# Changing a nanobody against a bacterial peptidase A2 domain protein

The starting design is a 114-residue nanobody (VHH), and the model cannot place it on the target with confidence. The target is a bacterial protein containing a peptidase A2 domain. All structures and effects described here come from structure prediction, not measurement, and real binding may differ.

Target sequence: MQFIEHDGLIFIPITLGYNSKSYQVTDCILDTGSAGTIIDVDLIGFNPKIPGILKRLHGIGGHQDVVAQQVDFIKIENCRLENILVEFGDLKNSYGIKGILGTNLLRFMNFYLNFNQREIEFFFNE

Starting nanobody: QVQLVESGGGLVQAGGSLRLSCAASGSLSNIFQMGWYRQAPGKQRELVAAILEGGILKYADSVKGRFTLSRDNAKNTVYLQMNSLKPEDTAVYYCNVKIRDSYWGQGTQVTVSS

Modelled complex:
Amino acid sequence: MQFIEHDGLIFIPITLGYNSKSYQVTDCILDTGSAGTIIDVDLIGFNPKIPGILKRLHGIGGHQDVVAQQVDFIKIENCRLENILVEFGDLKNSYGIKGILGTNLLRFMNFYLNFNQREIEFFFNE
Amino acid sequence: QVQLVESGGGLVQAGGSLRLSCAASGSLSNIFQMGWYRQAPGKQRELVAAILEGGILKYADSVKGRFTLSRDNAKNTVYLQMNSLKPEDTAVYYCNVKIRDSYWGQGTQVTVSS
């Protein structure tokens, strides 16, 4: 797929299955420096009845409270992953970032980055 | 060493169902992943479904909602329930187990007729 590069960040779209609904999240950054995957809570109909864990995430700019829940699926290209833990939090002040794709998700796929052509390909390893 | 016993392939009409089974035995400490790949004539082998430690599931999007992978940990067996089969699902289906190295079964043919 083509990715968008803005301010040195790599933006890609994902499909999120949550609470039996499907969402297109178009402005997710690829972030191998994040352990967790964070999605802006305002993009979905958040359901507090789904079992979750309240977490406080710490970064250079301070801290953020999130609720971690298992989602129905995450899909990137032809790669569909189920039982992934996603952290829902407020990303409204993050310069148009709607999600952060961390290593808890990325570790289950291979991907190739080509910055010259602004291309990324996701696939499952043999 | 690891031994894999595959079963459940065959000929089925479009819209039909098959259940593939793969039993693993031998040196099975620290299984990272168990699942199924497929290879159709003239195509690259692709992941169909796999289950990882911790219950993470991988699916090819092409089998979404039609195929279900399950695992019997007591028997070290994975099952692939294939429903609503299409002619494009015709392939050799290979069981795969990953520990540190990857181990493959001999394959089981699945043919879906119109």

Residues are numbered sequentially along each chain, not by an antibody scheme. Every change is made in the nanobody, and each mutant is compared with the parent, the best design up to that point.

## Mutant 1

CDR2 receives asparagine in place of Gly55 and alanine in place of Ile56, neither of which has a reliable target contact. Predicted affinity falls. The placement remains uncertain, so contacts offer no explanation, and the starting design stays the parent.

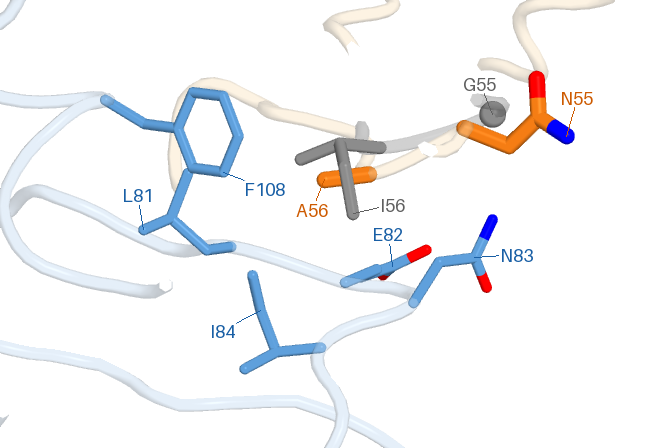
Asn55 and Ala56 are shown with target Leu81 to Ile84 and Phe108, with old side chains gray, new ones orange and target residues blue. The close-ups each come from a single predicted structure, whose polar contacts are dashed; the text counts only contacts that most of the models share.

## Mutant 2

This mutant has glutamate in place of Lys58 and methionine in place of Tyr59, two CDR2 residues with no established partners. It underperforms in silico and is dropped. There is still no trustworthy pose to interpret.

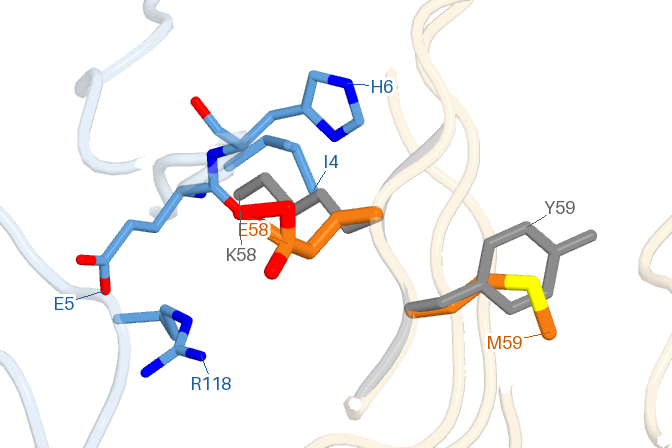
The changes to Glu58 and Met59 appear with target Ile4, Glu5, His6 and Arg118, the old binder overlaid on the new pose.

## Mutant 3

The same pair now takes tyrosine in place of Lys58 and arginine in place of Tyr59. Predicted binding is essentially unchanged. Moving the ring and the positive charge does not settle the docking, and the parent is retained.

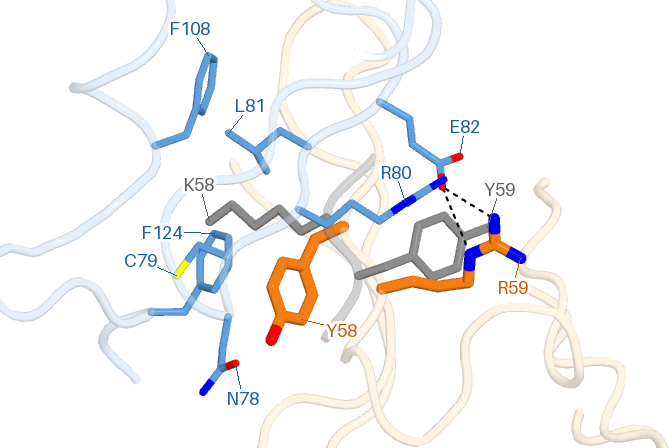
Tyr58 and Arg59 are drawn with target Asn78 to Glu82, Phe108 and Phe124.

## Mutant 4

Phenylalanine goes in place of Leu57 and serine in place of Lys58, again at CDR2 positions without known contacts. The pair is predicted to be harmful and is discarded. With neither design reliably docked, the cause is unclear.

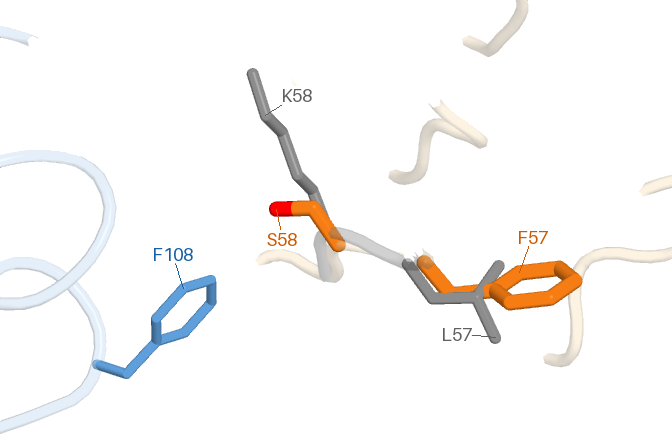
The changes to Phe57 and Ser58 appear with target Phe108, the old binder overlaid on the new pose.

## Mutant 5

This mutant carries lysine in place of Gln33 in CDR1 and tryptophan in place of Tyr59 in CDR2. Neither old residue has a defined partner. Predicted affinity rises sharply, and this becomes the parent.

A confident pose now appears. Trp59 makes a main-chain hydrogen bond with target Arg80, and both packs against and hydrogen-bonds to target Glu82, while Lys33 only grazes target Glu126. Nanobody Leu57 also pairs its backbone with Glu82, suggesting that CDR2 lies along a target strand as in a β-sheet. The indole, with its broad face and NH donor, may secure that pairing, though this mutant cannot apportion credit between the changes.

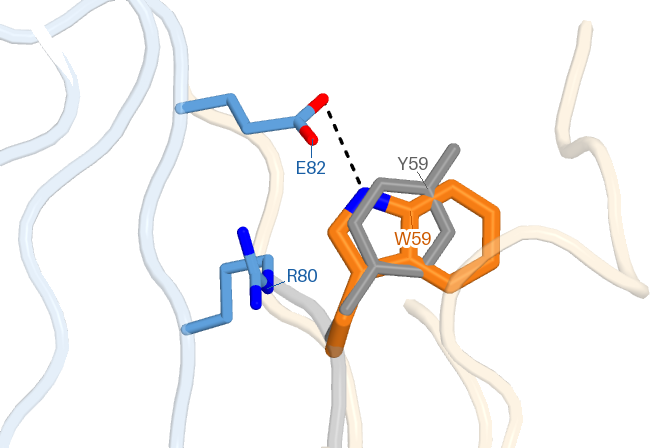
Tryptophan in place of Tyr59 is shown with target Arg80 and Glu82.

## Mutant 6

Aspartate stands in place of Glu53, which forms a salt bridge with target Arg107, and tryptophan in place of Leu57, the backbone partner of target Glu82. Predicted binding is greatly reduced, so the parent stays. The pose becomes uncertain again. The shorter acid may fall short of the arginine, or the indole may crowd the paired strands.

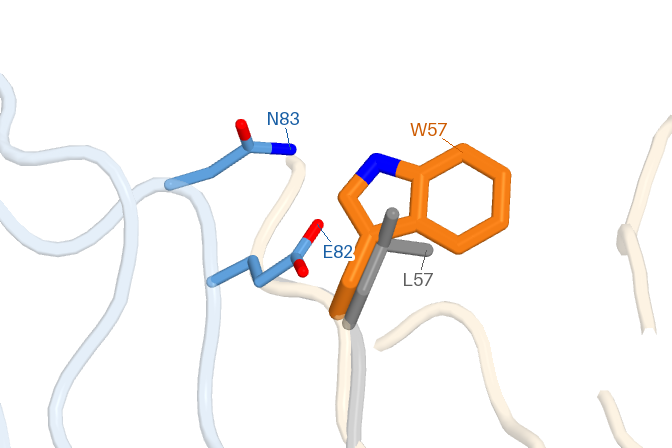
Tryptophan in place of Leu57 is shown with target Glu82 and Asn83.

## Mutant 7

Here tyrosine is in place of Leu52, which rests against target Phe108, and valine in place of Leu57, bonded through its backbone to target Glu82. The mutant underperforms in silico and is set aside. Both contacts survive, but framework Asp61 loses its salt bridge with target Arg80. A small shift in how CDR2 sits could be responsible.

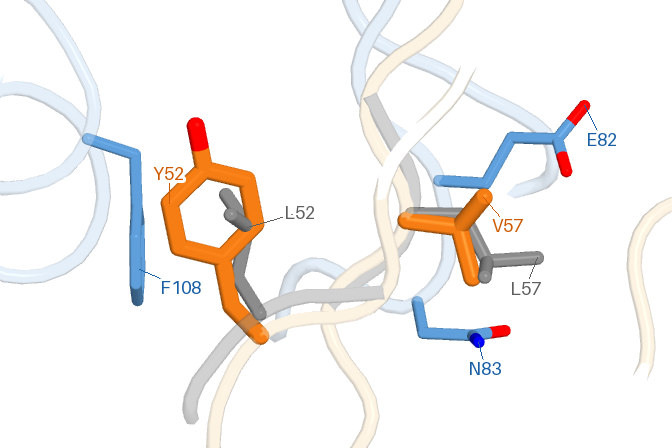
Tyr52 and Val57 are drawn with target Glu82, Asn83 and Phe108.

## Mutant 8

The changes are phenylalanine in place of Leu57 and tyrosine in place of Lys58. Leu57 pairs with target Glu82, while Lys58 lies against target Cys79 and Leu81 and hydrogen-bonds to the backbone of target Phe108. Predicted affinity drops, and neither change is kept.

Phe57 preserves the pairing. Tyr58 keeps the packing and adds target Phe124, but lacks the hydrogen bond. Nanobody Tyr37 and Leu47 give up contacts with target Asn125, and Leu47 meets Phe124. These mixed exchanges do not clearly explain the loss.

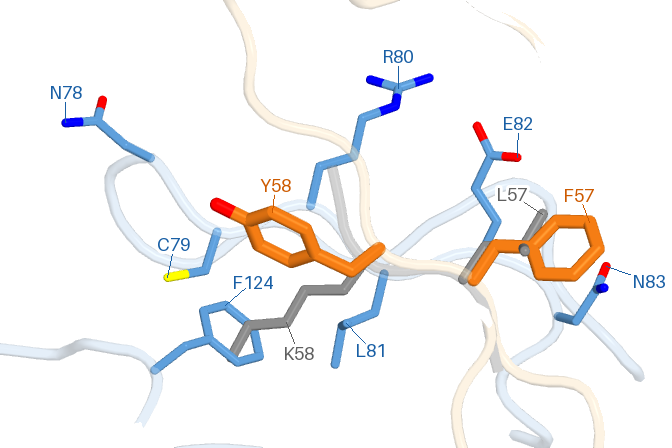
Phe57 and Tyr58 are shown with target Asn78 to Asn83 and Phe124.

## Mutant 9

Phenylalanine is introduced in place of Leu52, a neighbor of target Phe108, and tyrosine in place of Gly55, which has a backbone hydrogen bond to target Asn83. The combination is predicted to be very harmful and is rejected. No reliable pose remains, perhaps because two added rings are more than this part of CDR2 can accommodate.

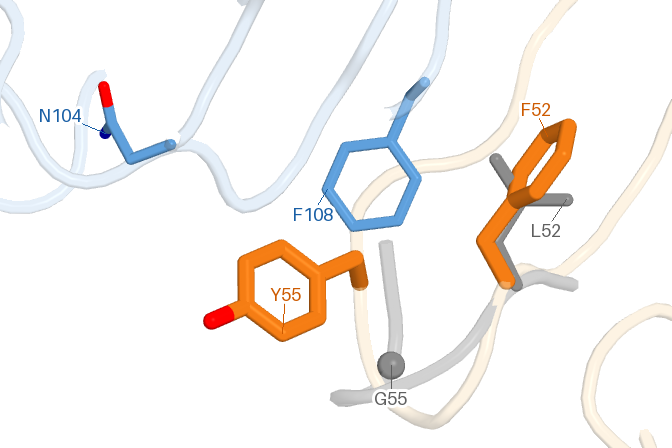
The mutant with Phe52 and Tyr55 is overlaid on the earlier pose, with target Asn104 and Phe108 drawn.

## Mutant 10

The only change is isoleucine in place of Glu53, the salt-bridge partner of target Arg107. Predicted affinity falls steeply, and the parent stands. The model can no longer dock the nanobody with confidence. A hydrocarbon side chain cannot pair with arginine, which suggests that this charge pair helps anchor the complex.

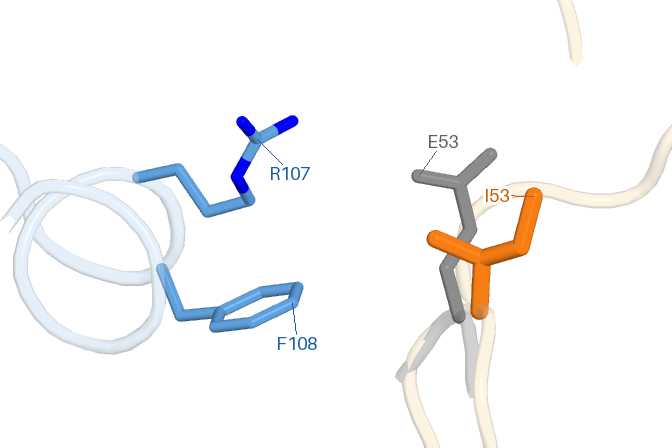
Isoleucine in place of Glu53 is shown with target Arg107 and Phe108.

## Mutant 11

This mutant has threonine in place of Gly55, backbone-bonded to target Asn83, and valine in place of Ile56, which touches target Asn83, Ile84 and Phe108. Predicted binding is reduced, and the changes are dropped. Thr55 keeps the hydrogen bond and nanobody Glu53 gains contact with Phe108, but Val56 no longer reaches Asn83. One carbon smaller, valine may fill this largely hydrophobic patch less well.

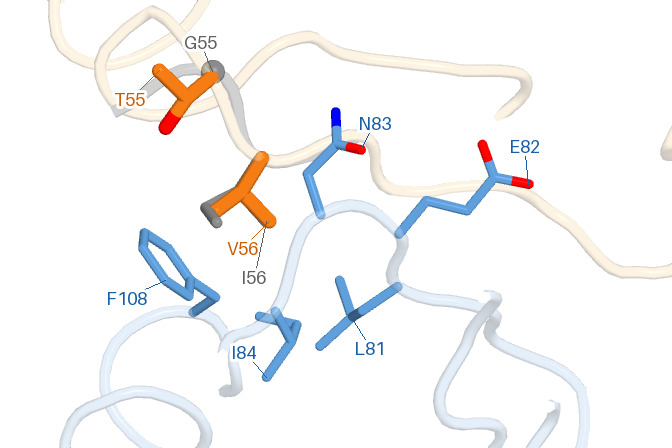
Thr55 and Val56 are drawn with target Leu81 to Ile84 and Phe108.

## Mutant 12

Aspartate goes in place of Gly55 and methionine in place of Lys58. The glycine bonds to target Asn83, and the lysine contacts target Cys79, Leu81 and the Phe108 backbone. The mutant outperforms the parent in silico and replaces it.

Asp55 retains the backbone bond, and Met58 settles against target Leu81, Phe108 and Phe124. Framework Leu47 and Trp104 gain contacts with target Phe124 and Glu126 respectively, while some contacts with target Asn125 and Asn83 lapse. A flexible, uncharged chain plausibly suits this hydrophobic cluster better than lysine, although Asp55 may also contribute.

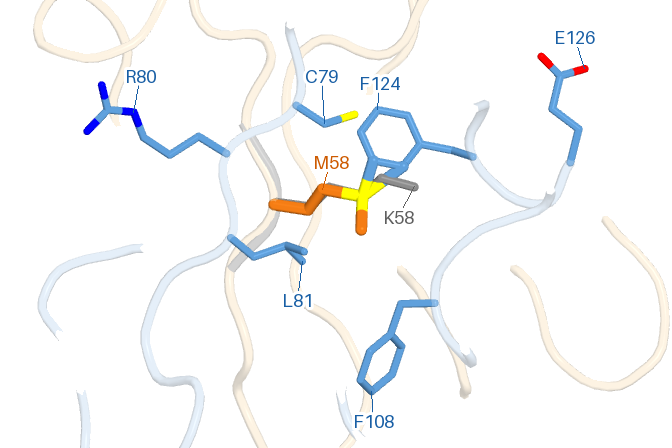
Methionine in place of Lys58 is shown with target Cys79 to Leu81, Phe108, Phe124 and Glu126.

## Mutant 13

Aspartate in place of Glu53, the partner of target Arg107, is combined with asparagine in place of Trp59, which engages target Arg80 and Glu82. Predicted binding is much reduced, leaving the parent as it is. Asp53 merely brushes target Arg107 and Phe108, and Asn59 keeps only the main-chain bond to Arg80. Both side chains seem too short to do their predecessors' work.

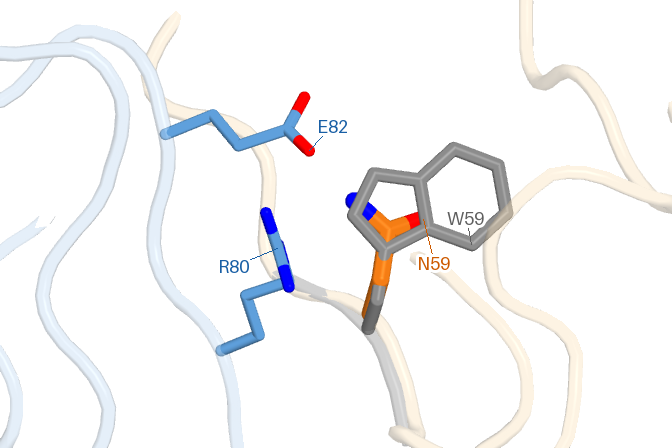
Asparagine in place of Trp59 is shown with target Arg80 and Glu82.

## Mutant 14

Isoleucine is in place of Asp55, backbone-bonded to target Asn83, and valine in place of Ile56, which sits on target Ile84 and Phe108. The changes are predicted to be harmful and are not carried forward. Those contacts all persist, so they do not explain the result. As in mutant 11, Val56 accompanies a β-branched residue at 55, and either could be the cause.

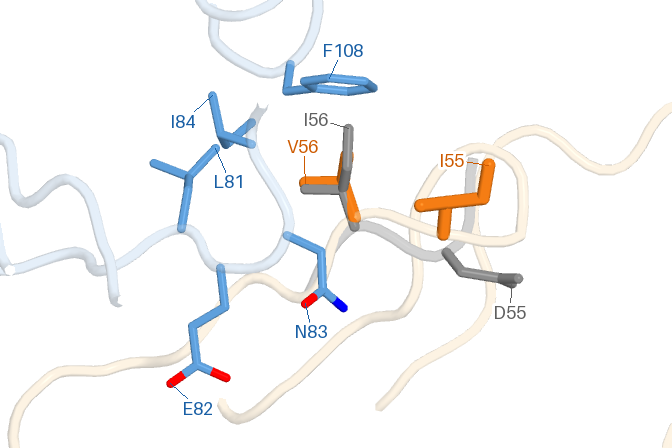
Ile55 and Val56 are drawn with target Leu81 to Ile84 and Phe108.

## Mutant 15

Glutamate alone goes in place of Trp59, which pairs with the target's Arg80 backbone and lies against its Glu82. The mutant underperforms badly in silico and is discarded. Glu59 keeps the main-chain bond and gains a salt bridge with Arg80, but brings its negative charge close to Glu82. That repulsion and the missing indole probably outweigh the new charge pair.

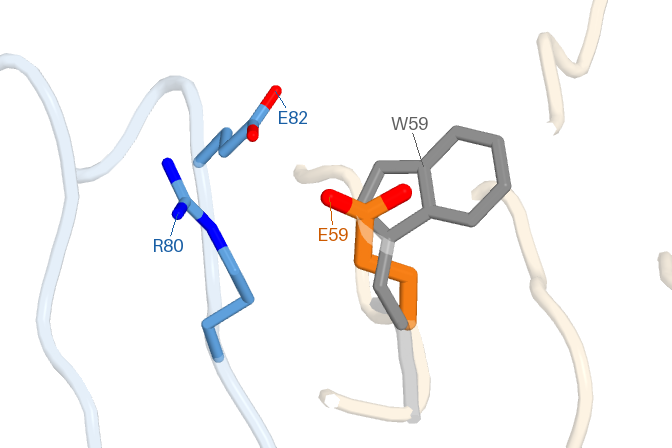
Glutamate in place of Trp59 is shown with target Arg80 and Glu82.

## Mutant 16

This mutant has isoleucine in place of Phe32 in CDR1 and glutamine in place of Ile56. Both old residues touch target Phe108, and Ile56 also meets target Ile84. Predicted affinity falls a long way, so the parent is kept. Ile32 has no lasting target contact, while Gln56 holds its position but puts a polar amide against nonpolar groups. Either may weaken the packing around Phe108.

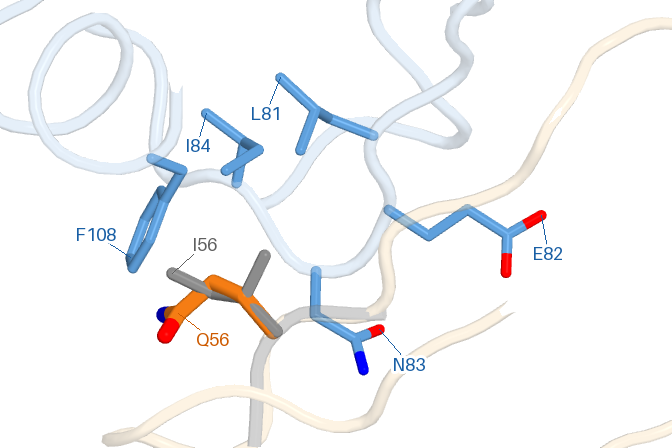
Glutamine in place of Ile56 is shown with target Leu81 to Ile84 and Phe108.

## Mutant 17

The single change is alanine in place of Leu52, which leans on target Phe108. It is predicted to be helpful, and the mutant becomes the parent.

Ala52 still touches Phe108. Nanobody Ile56, Leu57 and Trp59 gain packing against target Asn83, Glu82 and Arg80 respectively, though Met58 loses target Leu81. Less bulk may let CDR2 lie closer to the target strand, which fits the poorer predictions for the double mutants with tyrosine or phenylalanine here.

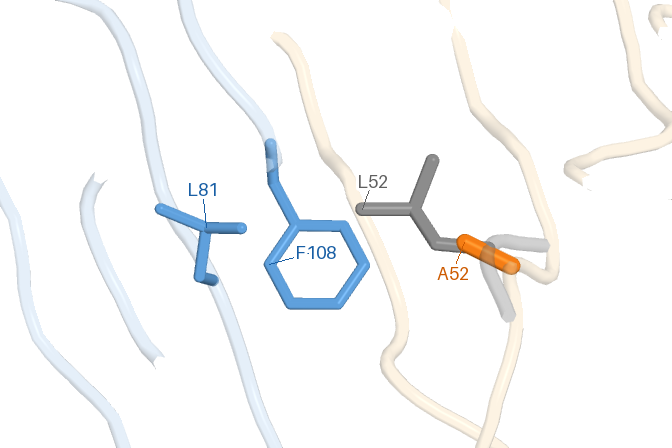
Alanine in place of Leu52 is shown with target Leu81 and Phe108.

## Mutant 18

CDR1 takes tyrosine in place of Phe32, which packs against target Phe108, and threonine in place of Lys33, which in this parent hydrogen-bonds to the backbone of target Asn125. Predicted binding is sharply reduced, and the parent stays. Neither new residue holds a stable target contact, and nanobody Glu53 loses its salt bridge with target Arg107. Threonine probably lacks lysine's reach, and the tyrosine hydroxyl may fit poorly.

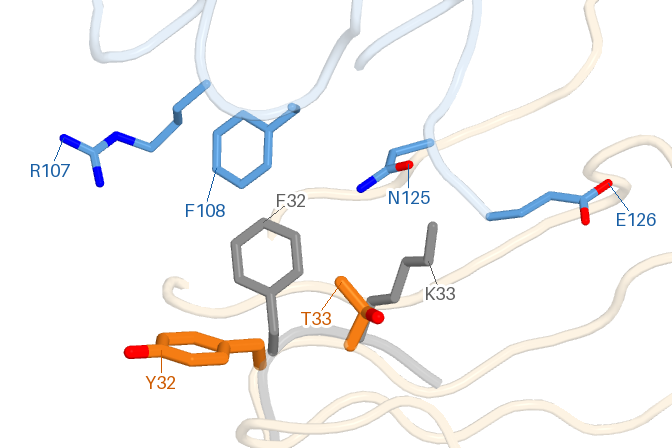
Tyr32 and Thr33 are drawn with target Arg107, Phe108, Asn125 and Glu126.

## Mutant 19

Glutamine, the starting residue, returns in place of Lys33, the hydrogen-bond donor to the target's Asn125 backbone. The change is predicted to be strongly harmful and is not kept.

Gln33 finds no consistent partner. Nanobody Tyr37 gains packing on Asn125, but Phe32 loses target Phe108 and Glu53 loses its bridge to target Arg107. The long, positive lysine seems to hold the acidic end of the target chain and thereby steady nearby contacts.

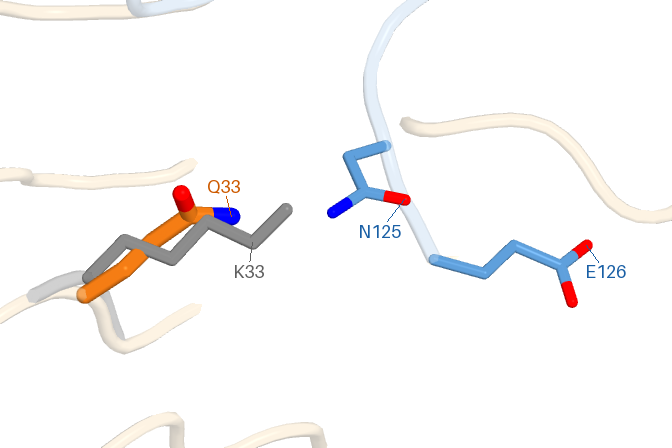
Glutamine in place of Lys33 is shown with target Asn125 and Glu126.

## The best design

Mutant 17 is the best overall, with a confident interface and predicted binding much improved over the start. It carries five changes: Lys33, Ala52, Asp55, Met58 and Trp59.

Final nanobody: QVQLVESGGGLVQAGGSLRLSCAASGSLSNIFKMGWYRQAPGKQRELVAAIAEGDILMWADSVKGRFTLSRDNAKNTVYLQMNSLKPEDTAVYYCNVKIRDSYWGQGTQVTVSS

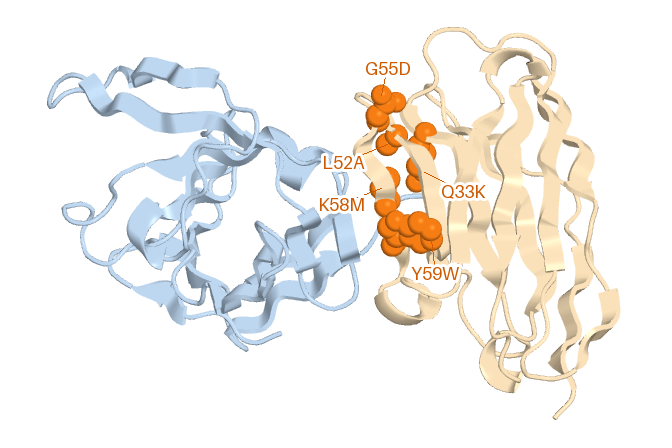
The whole final complex is shown with the target pale blue, the binder pale orange and side chains that differ from the start as orange spheres.

## What this target wants

The predictions favor a CDR2 that pairs with the target strand at Arg80 and Glu82, through the backbones of nanobody residues 59 and 57. Tryptophan is preferred at 59, where it can cover both target side chains. Unchanged framework residues extend this edge: Asp61 forms salt bridges with target Lys75 and Arg80, and Lys64 with target Glu82.

Around target Phe108, the model favors well-fitted hydrophobic residues: phenylalanine at 32, a small alanine at 52 and isoleucine at 56, with methionine at 58 reaching target Phe124. The support is firmest for Ala52, since the others, like Asp55, were changed only in pairs.

Two long charged side chains appear important: Glu53 for target Arg107, and Lys33 for the backbone of target Asn125. Nanobody Tyr37, Arg45, Lys98, Ser102 and Trp104 also surround the target's terminal Glu126, though their roles are untested.

The predictions argue against shortening or neutralizing residues 33 and 53, and against an acid at 59 beside target Glu82. With less certainty, they disfavor aromatic rings at 52 and 57, β-branched residues at 55, and smaller or polar residues at 56.